# Side-chain swaps in a minibinder against MocE

The target is the bacterial protein MocE: MSSNWVEVCAAEEIDEEDVVRFDHEGRTFAVYRSPDDEYFATDGLCTHEQIHLADGLVMGDIIECPKHNGRFNYKTGQARGAPVCVNLRTYPVKVEAGSVFIGLS

The starting design is an 83-residue minibinder: NLIIILIILKILKMMMKKMVAALGPNGLDELTDPNNPQYYKFRALMQMYFYLKRYMLYHYYGPDAEELSSEERRRRRRRFRRQ

Modelled complex:
């Protein structure tokens, strides 16, 4: 029943169309700011290899892993083609009082 | 200078976005096709982006970045953005 809202950072700390790493209680996440100033979150590691997506390139709706052409839609988690075929897990995000929160349950 | 690297990263992304936009709504998919005449230019820009981003992150967080807490990472990011 409980969403556990955890503060990630100030909203301005994520550049437009970019991503940052967030670690919490032994888990790692990627938190994105879209070109339209909407915020999203996924698991931090690429599902193909243990590469952190926060080191990648955000372009439009897509996060590209820095290795092996892994592409995902970071808004939905959908894998966008080989070699990746397992979707990313996504998490709810809200912005309150200028800070980004990730919903963990 | 890390501020200059941040500017270069934005310029590289702008260049890539212009290439994608020139091909229409499926431009990114087309630029990831090795048969596209612009494929190798696009890949070179991407490789340059990733190289500079790794360099920047190394200088934000140091060689032991995997061991930093989220609060430490936030503190280092705030320091650079307030210059």
């Amino acid at each position: 029943m409980s969403s556990n809202w955890v503060e990630v950072c100030a909203a301005e700390e994520i550049d437009e169309e970019d991503v940052v790493r967030f670690d919490h209680e032994g888990r790692t996440f990627a938190v994105y700011r879209s070109p339209d100033d909407e915020y999203f979150a996924t698991d931090g590691l690429c599902t193909h290899e243990q590469i952190h997506l926060a080191d990648g390139l955000v372009m439009g709706d897509i996060i590209e892993c820095p290795k092996h052409n892994g592409r995902f839609n970071y808004k939905t988690g959908q894998a966008r083609g080989a070699p990746v075929c397992v979707n990313l897990r996504t998490y709810p995000v809200k912005v309150e009082a200028g800070s980004v929160f990730i919903g963990l349950s | 200078n890390l501020i200059i690297i941040l500017i270069i990263l934005k310029i590289l992304k702008m260049m890539m976005k212009k290439m994608v936009a020139a091909l229409g709504p499926n431009g990114l998919d087309e630029l990831t096709d090795p048969n596209n005449p612009q494929y190798y230019k696009f890949r070179a820009l991407m490789q340059m982006y990733f190289y500079l981003k790794r360099y920047m992150l190394y200088h934000y967080y140091g060689p032991d970045a995997e061991e930093l807490s989220s609060e430490e990472r936030r503190r280092r990011r705030r320091r650079f953005r307030r210059q």

The site on MocE is built largely from strands. It offers nonpolar side chains such as Phe22, Leu57, Met59 and Ile62, acidic ones such as Glu17, Asp18 and Glu64, and the basic Arg21, Arg71 and Arg80.

However plausible they seem, all structures and binding effects here are computed, not measured. Each candidate makes one or more swaps in the binder and is compared with the working design, the best so far.

## 1. What does K53P do in the third helix?

Prediction: The modelled interaction gets much weaker. Binder Lys53 forms a salt bridge with target Asp18, hydrogen-bonds to the backbone of Ala54 and Gly56, and lies against Asp55. Proline keeps none of this and may also distort the helix. The binder shifts, losing contacts as far away as target Arg21 and Phe22.

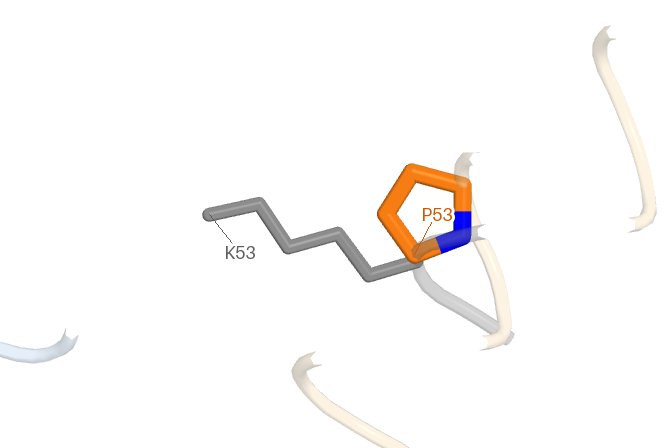
K53P with the old binder laid onto the new pose, the old side chain gray and the new orange; no target residue, otherwise blue, is near enough to draw. In every panel, a dashed line is a polar contact in that particular model; the text goes by what most predictions agree on, which may be fewer bonds.

## 2. How does K17M/L28H/F42Y fare?

Prediction: This candidate weakens the modelled interaction. Binder Met17 still meets target Met59 but cannot keep lysine's salt bridge to Glu17. Binder His28 preserves the contact with target Ile62, while Tyr42 only grazes the Met59 that phenylalanine rested on. The lost charge pair and looser packing could both contribute.

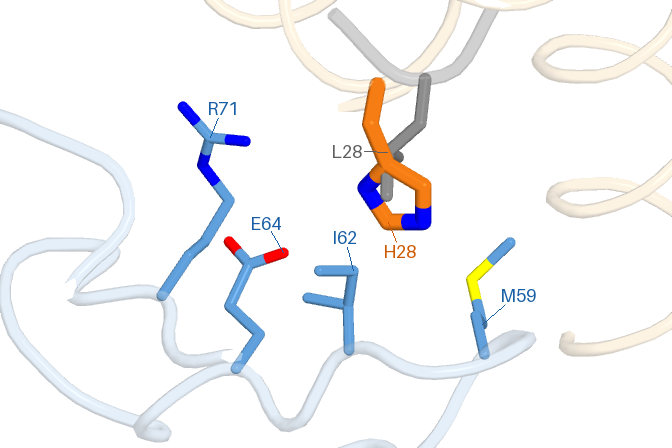
L28H with target Met59, Ile62, Glu64 and Arg71.

## 3. What follows from Y49E?

Prediction: The modelled interaction becomes far weaker, and no reliable pose emerges. Binder Tyr49, in the third helix, covers target Leu57. Replacing its ring with a charged group probably suits that nonpolar surface poorly, especially with the target's acidic Asp18 nearby.

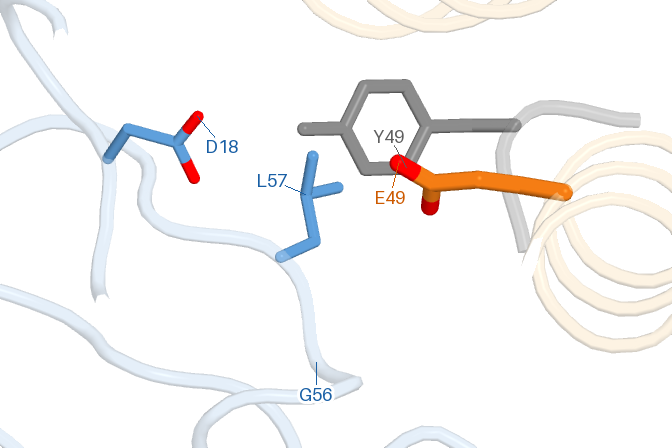
Y49E with target Asp18, Gly56 and Leu57.

## 4. What difference does L28W make?

Prediction: The modelled interaction is essentially unchanged. In the binder's second helix, Leu28 touches target Ile62, and the larger tryptophan also reaches Met59, Glu64 and Arg71. There seems to be room for bulk, but the extra contact brings no clear gain, so leucine stays.

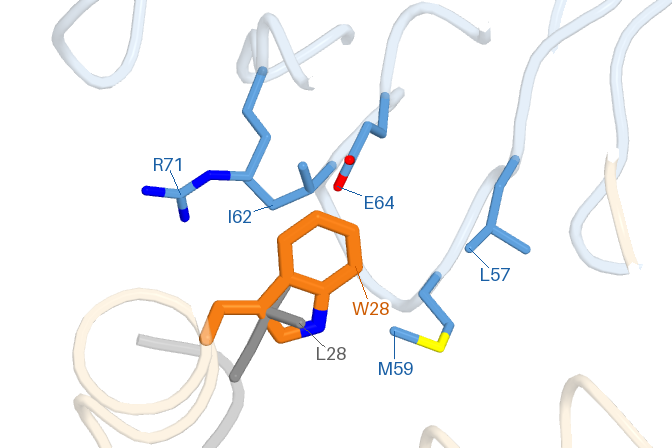
L28W with target Leu57, Met59, Ile62, Glu64 and Arg71.

## 5. What comes of K13M/R43L/M46F/E66Q?

Prediction: A much weaker modelled interaction results, with no dependable pose. The swaps remove the groups through which binder Lys13 bonds to the backbone of target Glu17 and Val58, binder Arg43 bonds to target Asn69, and binder Glu66 pairs with target Arg21. They also put a rigid ring where binder Met46 meets target Leu57 and Glu64. No single cause can be separated out.

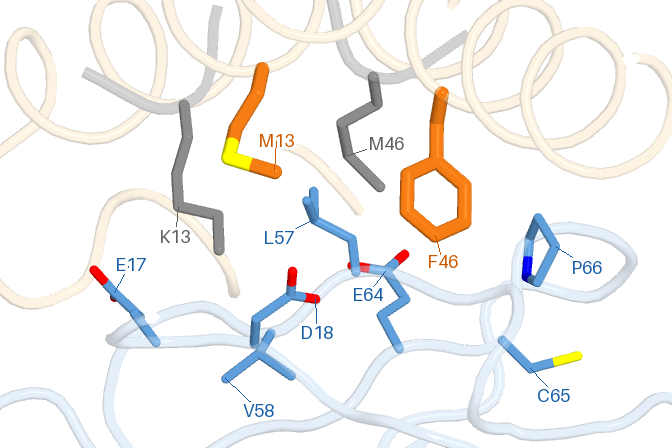
M46F and K13M with target residues including Glu17, Leu57, Val58 and Glu64.

## 6. Where does R82S lead?

Prediction: The modelled interaction holds steady. Neither arginine nor serine at this position, near the end of the binder's fourth helix, makes lasting contact with MocE, which probably explains the indifference. The swap is not kept.

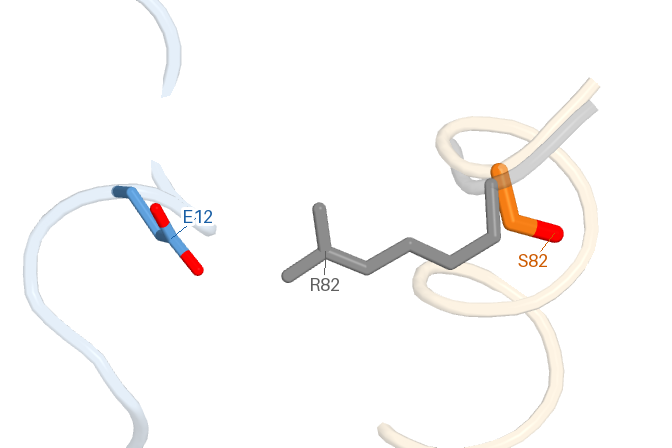
R82S with target Glu12.

## 7. What happens with S70N?

Prediction: The modelled interaction gets stronger. Binder Ser70, in the fourth helix, touches target Phe22 and hydrogen-bonds to the backbone of Asp23. Asparagine does the same and also nestles against Asp23, while binder Arg73 gains a salt bridge to that residue. The longer polar side chain appears to fit this edge better, and S70N joins the working design.

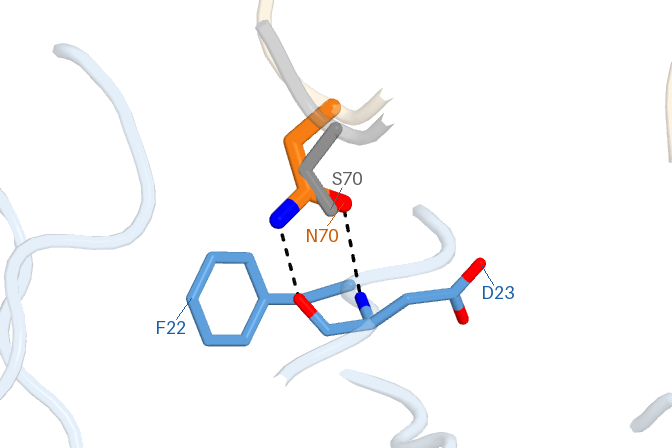
S70N with target Phe22 and Asp23.

## 8. How does K17N/K53P/E66H/N70S turn out?

Prediction: The modelled interaction weakens sharply, leaving no trustworthy pose. Binder positions 17, 53 and 66 give up the charges that pair with target Glu17, Asp18 and Arg21, respectively, and position 70 reverts to serine. K53P is very damaging alone, so it may account for much of the loss.

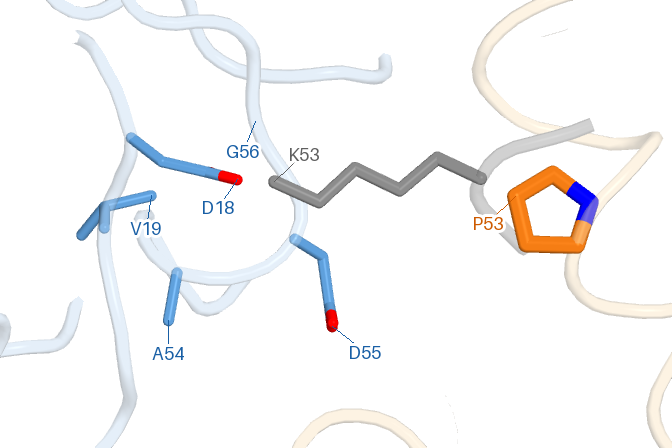
K53P with target Asp18, Val19, Ala54, Asp55 and Gly56.

## 9. What is the effect of D29E?

Prediction: Little changes in the modelled interaction. Binder Asp29, in the second helix, forms salt bridges with target Arg71 and Arg80, whereas the longer glutamate holds only Arg80. Either acid seems adequate beside this basic patch, and aspartate remains.

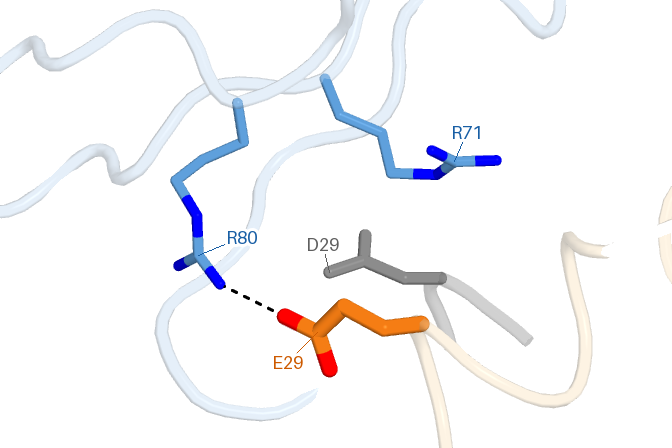
D29E with target Arg71 and Arg80.

## 10. What does T32Q bring?

Prediction: The modelled interaction stays about level. Threonine and glutamine both lean on target Arg71 from the binder's second helix, and the added length finds no new partner. The swap is left behind.

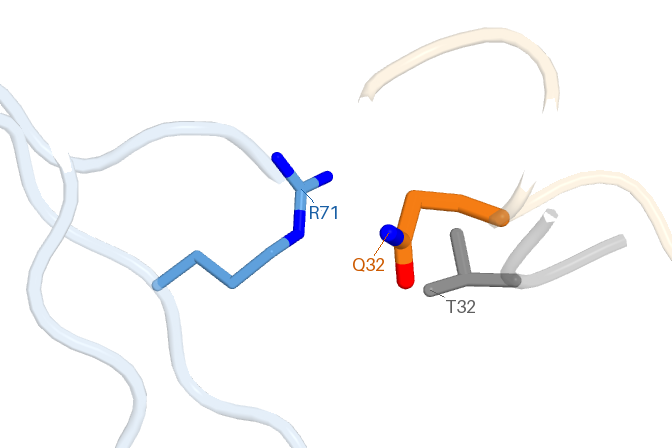
T32Q with target Arg71.

## 11. How does T32H/M46L/E66D compare?

Prediction: This candidate strengthens the modelled interaction and becomes the working design. Binder His32 retains the contact with target Arg71 and adds a hydrogen bond to Glu64. Binder Leu46 stays against target Glu64 but lets go of Leu57, and the binder's loop residue Asp66 preserves the salt bridge to target Arg21. The new hydrogen bond is a plausible source of the gain, though no swap is tested alone.

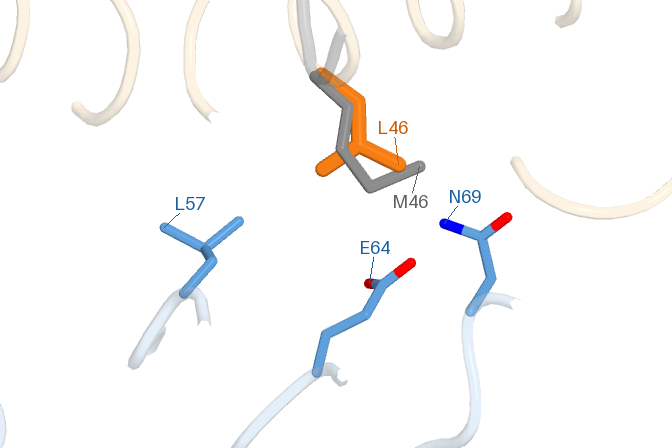
M46L with target Leu57, Glu64 and Asn69.

## 12. What does V20I do?

Prediction: The modelled interaction is much the same. In the binder's first helix, isoleucine settles against target Met59, which valine only brushes. Binder Met16 loses its own contact with Met59, so one may simply substitute for the other. Valine stays.

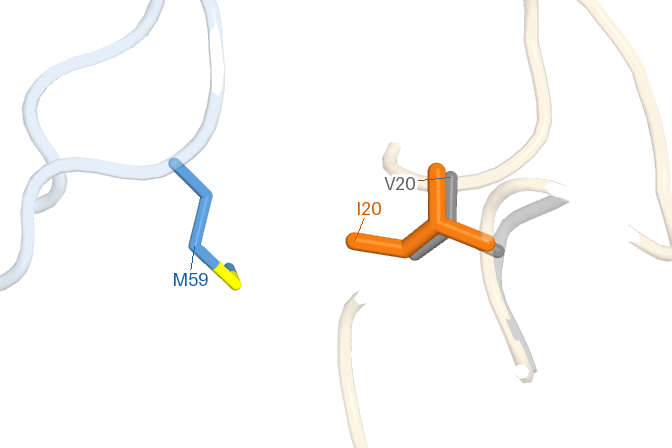
V20I with target Met59.

## 13. What follows from L9M/V20I/R54A/H59Q?

Prediction: The modelled interaction grows stronger, and all four swaps are carried forward. Binder Ile20 again takes over from Met16 against target Met59, while binder positions 9, 54 and 59 have no stable target contact before or after. Elsewhere, binder Lys13 reaches target Met59, and binder Arg74 bonds to the backbone of target Val8. Since V20I alone is neutral, the other swaps may help indirectly, but the contacts do not show how.

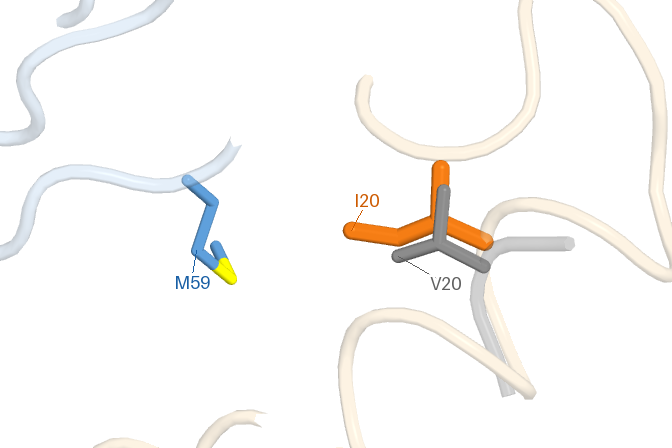
V20I, as part of this candidate, with target Met59.

## 14. What comes of K17E/L28F/D29S/D66P?

Prediction: The modelled interaction ends up far weaker. Binder position 17 now sets a negative charge beside the target's own Glu17. Binder Ser29 and Pro66 forfeit the salt bridges to target Arg71, Arg80 and Arg21. Binder Phe28 keeps target Ile62 and trades Arg71 for Met59. As tryptophan is tolerated at position 28, the disrupted charge pairs are the likelier cause.

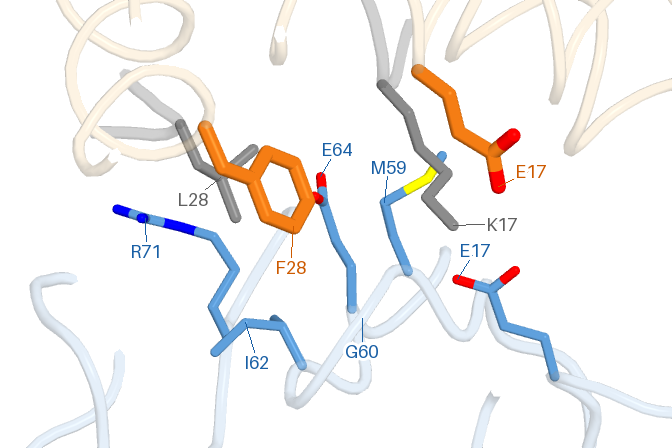
L28F and K17E with target residues including Glu17, Met59, Ile62 and Arg71.

## 15. What happens with R82Q?

Prediction: There is no appreciable shift in the modelled interaction. Like serine before it, glutamine at binder position 82 finds no lasting partner on MocE. Arginine is retained.

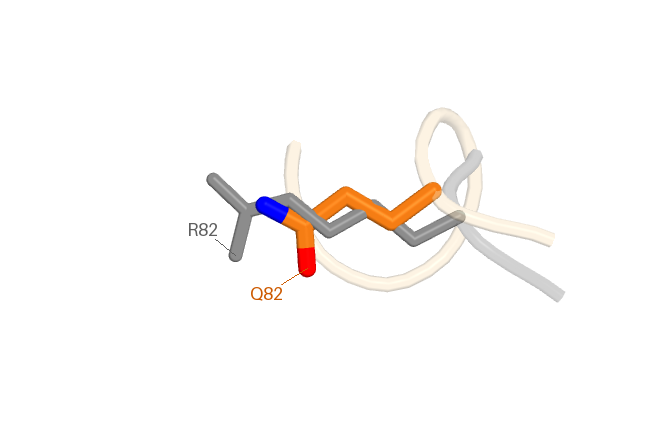
R82Q, with no target residue near enough to draw.

## 16. How does I4L/I5T/N36H fare?

Prediction: The modelled interaction remains comparable. Binder positions 4 and 5, in the first helix, and 36, in a loop, make no steady target contact in either form. Binder Arg77 picks up target Val20 without evident benefit, and the swaps are dropped.

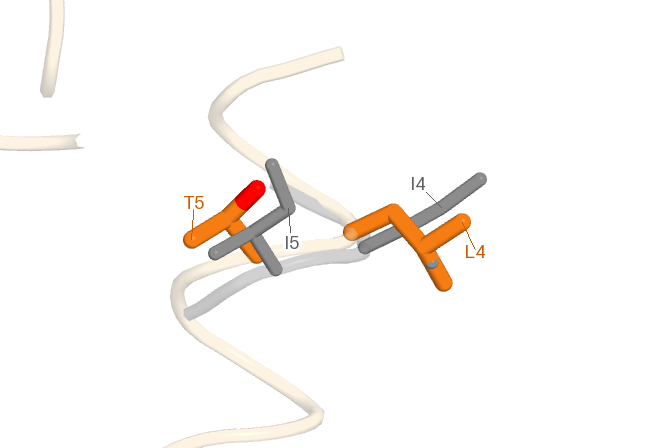
I4L and I5T, with no target residue near enough to draw.

## 17. Where does L28I/Y49K/K53R/R78A lead?

Prediction: The modelled interaction gets weaker. Binder Ile28 keeps leucine's contacts, Lys49 still touches target Leu57, and binder Arg53 preserves the bonds to target Asp18, Ala54 and Gly56. However, binder Ala78 loses the salt bridge to target Glu13. Binder Lys13 also leaves target Leu57, Val58 and Met59 and gains a salt bridge to Glu17. These losses, or the missing tyrosine ring, could explain the decline.

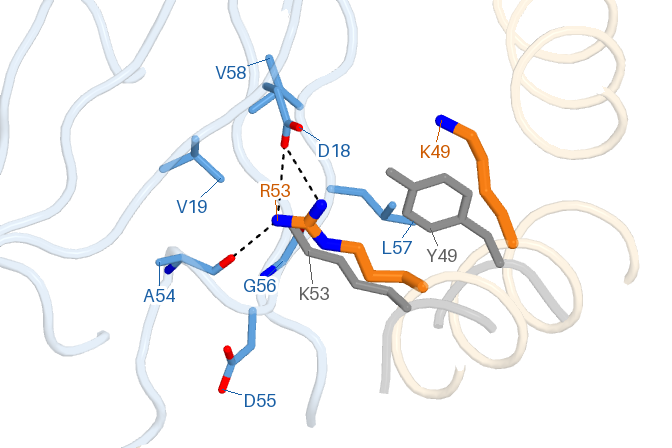
K53R and Y49K with target residues including Asp18, Ala54, Gly56 and Leu57.

## What does MocE want from a binder?

Candidate 13 is the best overall, with a far stronger modelled interaction than the starting design. It accumulates S70N, T32H/M46L/E66D and L9M/V20I/R54A/H59Q.

Its sequence is: NLIIILIIMKILKMMMKKMIAALGPNGLDELHDPNNPQYYKFRALLQMYFYLKAYMLYQYYGPDADELSNEERRRRRRRFRRQ

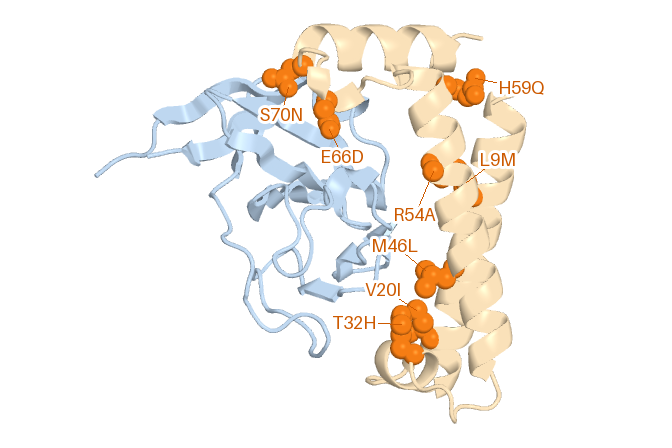
The final complex, with MocE pale blue, the binder pale orange and side chains that differ from the start as orange spheres.

The predictions favor nonpolar cover for target Leu57, Met59 and Ile62, supplied by binder Tyr49, Phe50, Met16, Ile20 and Leu28. Around this patch they favor complementary charges: binder Lys53 for target Asp18, Lys17 for Glu17, Arg78 for Glu13, and acids at binder positions 29 and 66 for the target's arginines. Much of the evidence for these pairs comes from combined swaps.

Hydrogen bonds complete the modelled interface, with binder Lys13 and Lys53 reaching the target backbone, Asn70 fitting against target Asp23, and His32 reaching target Glu64.

The predictions argue against proline at binder position 53, replacing Tyr49 with a charged residue, and removing or reversing paired charges. Extra bulk at position 28 and swaps at position 82 make little predicted difference.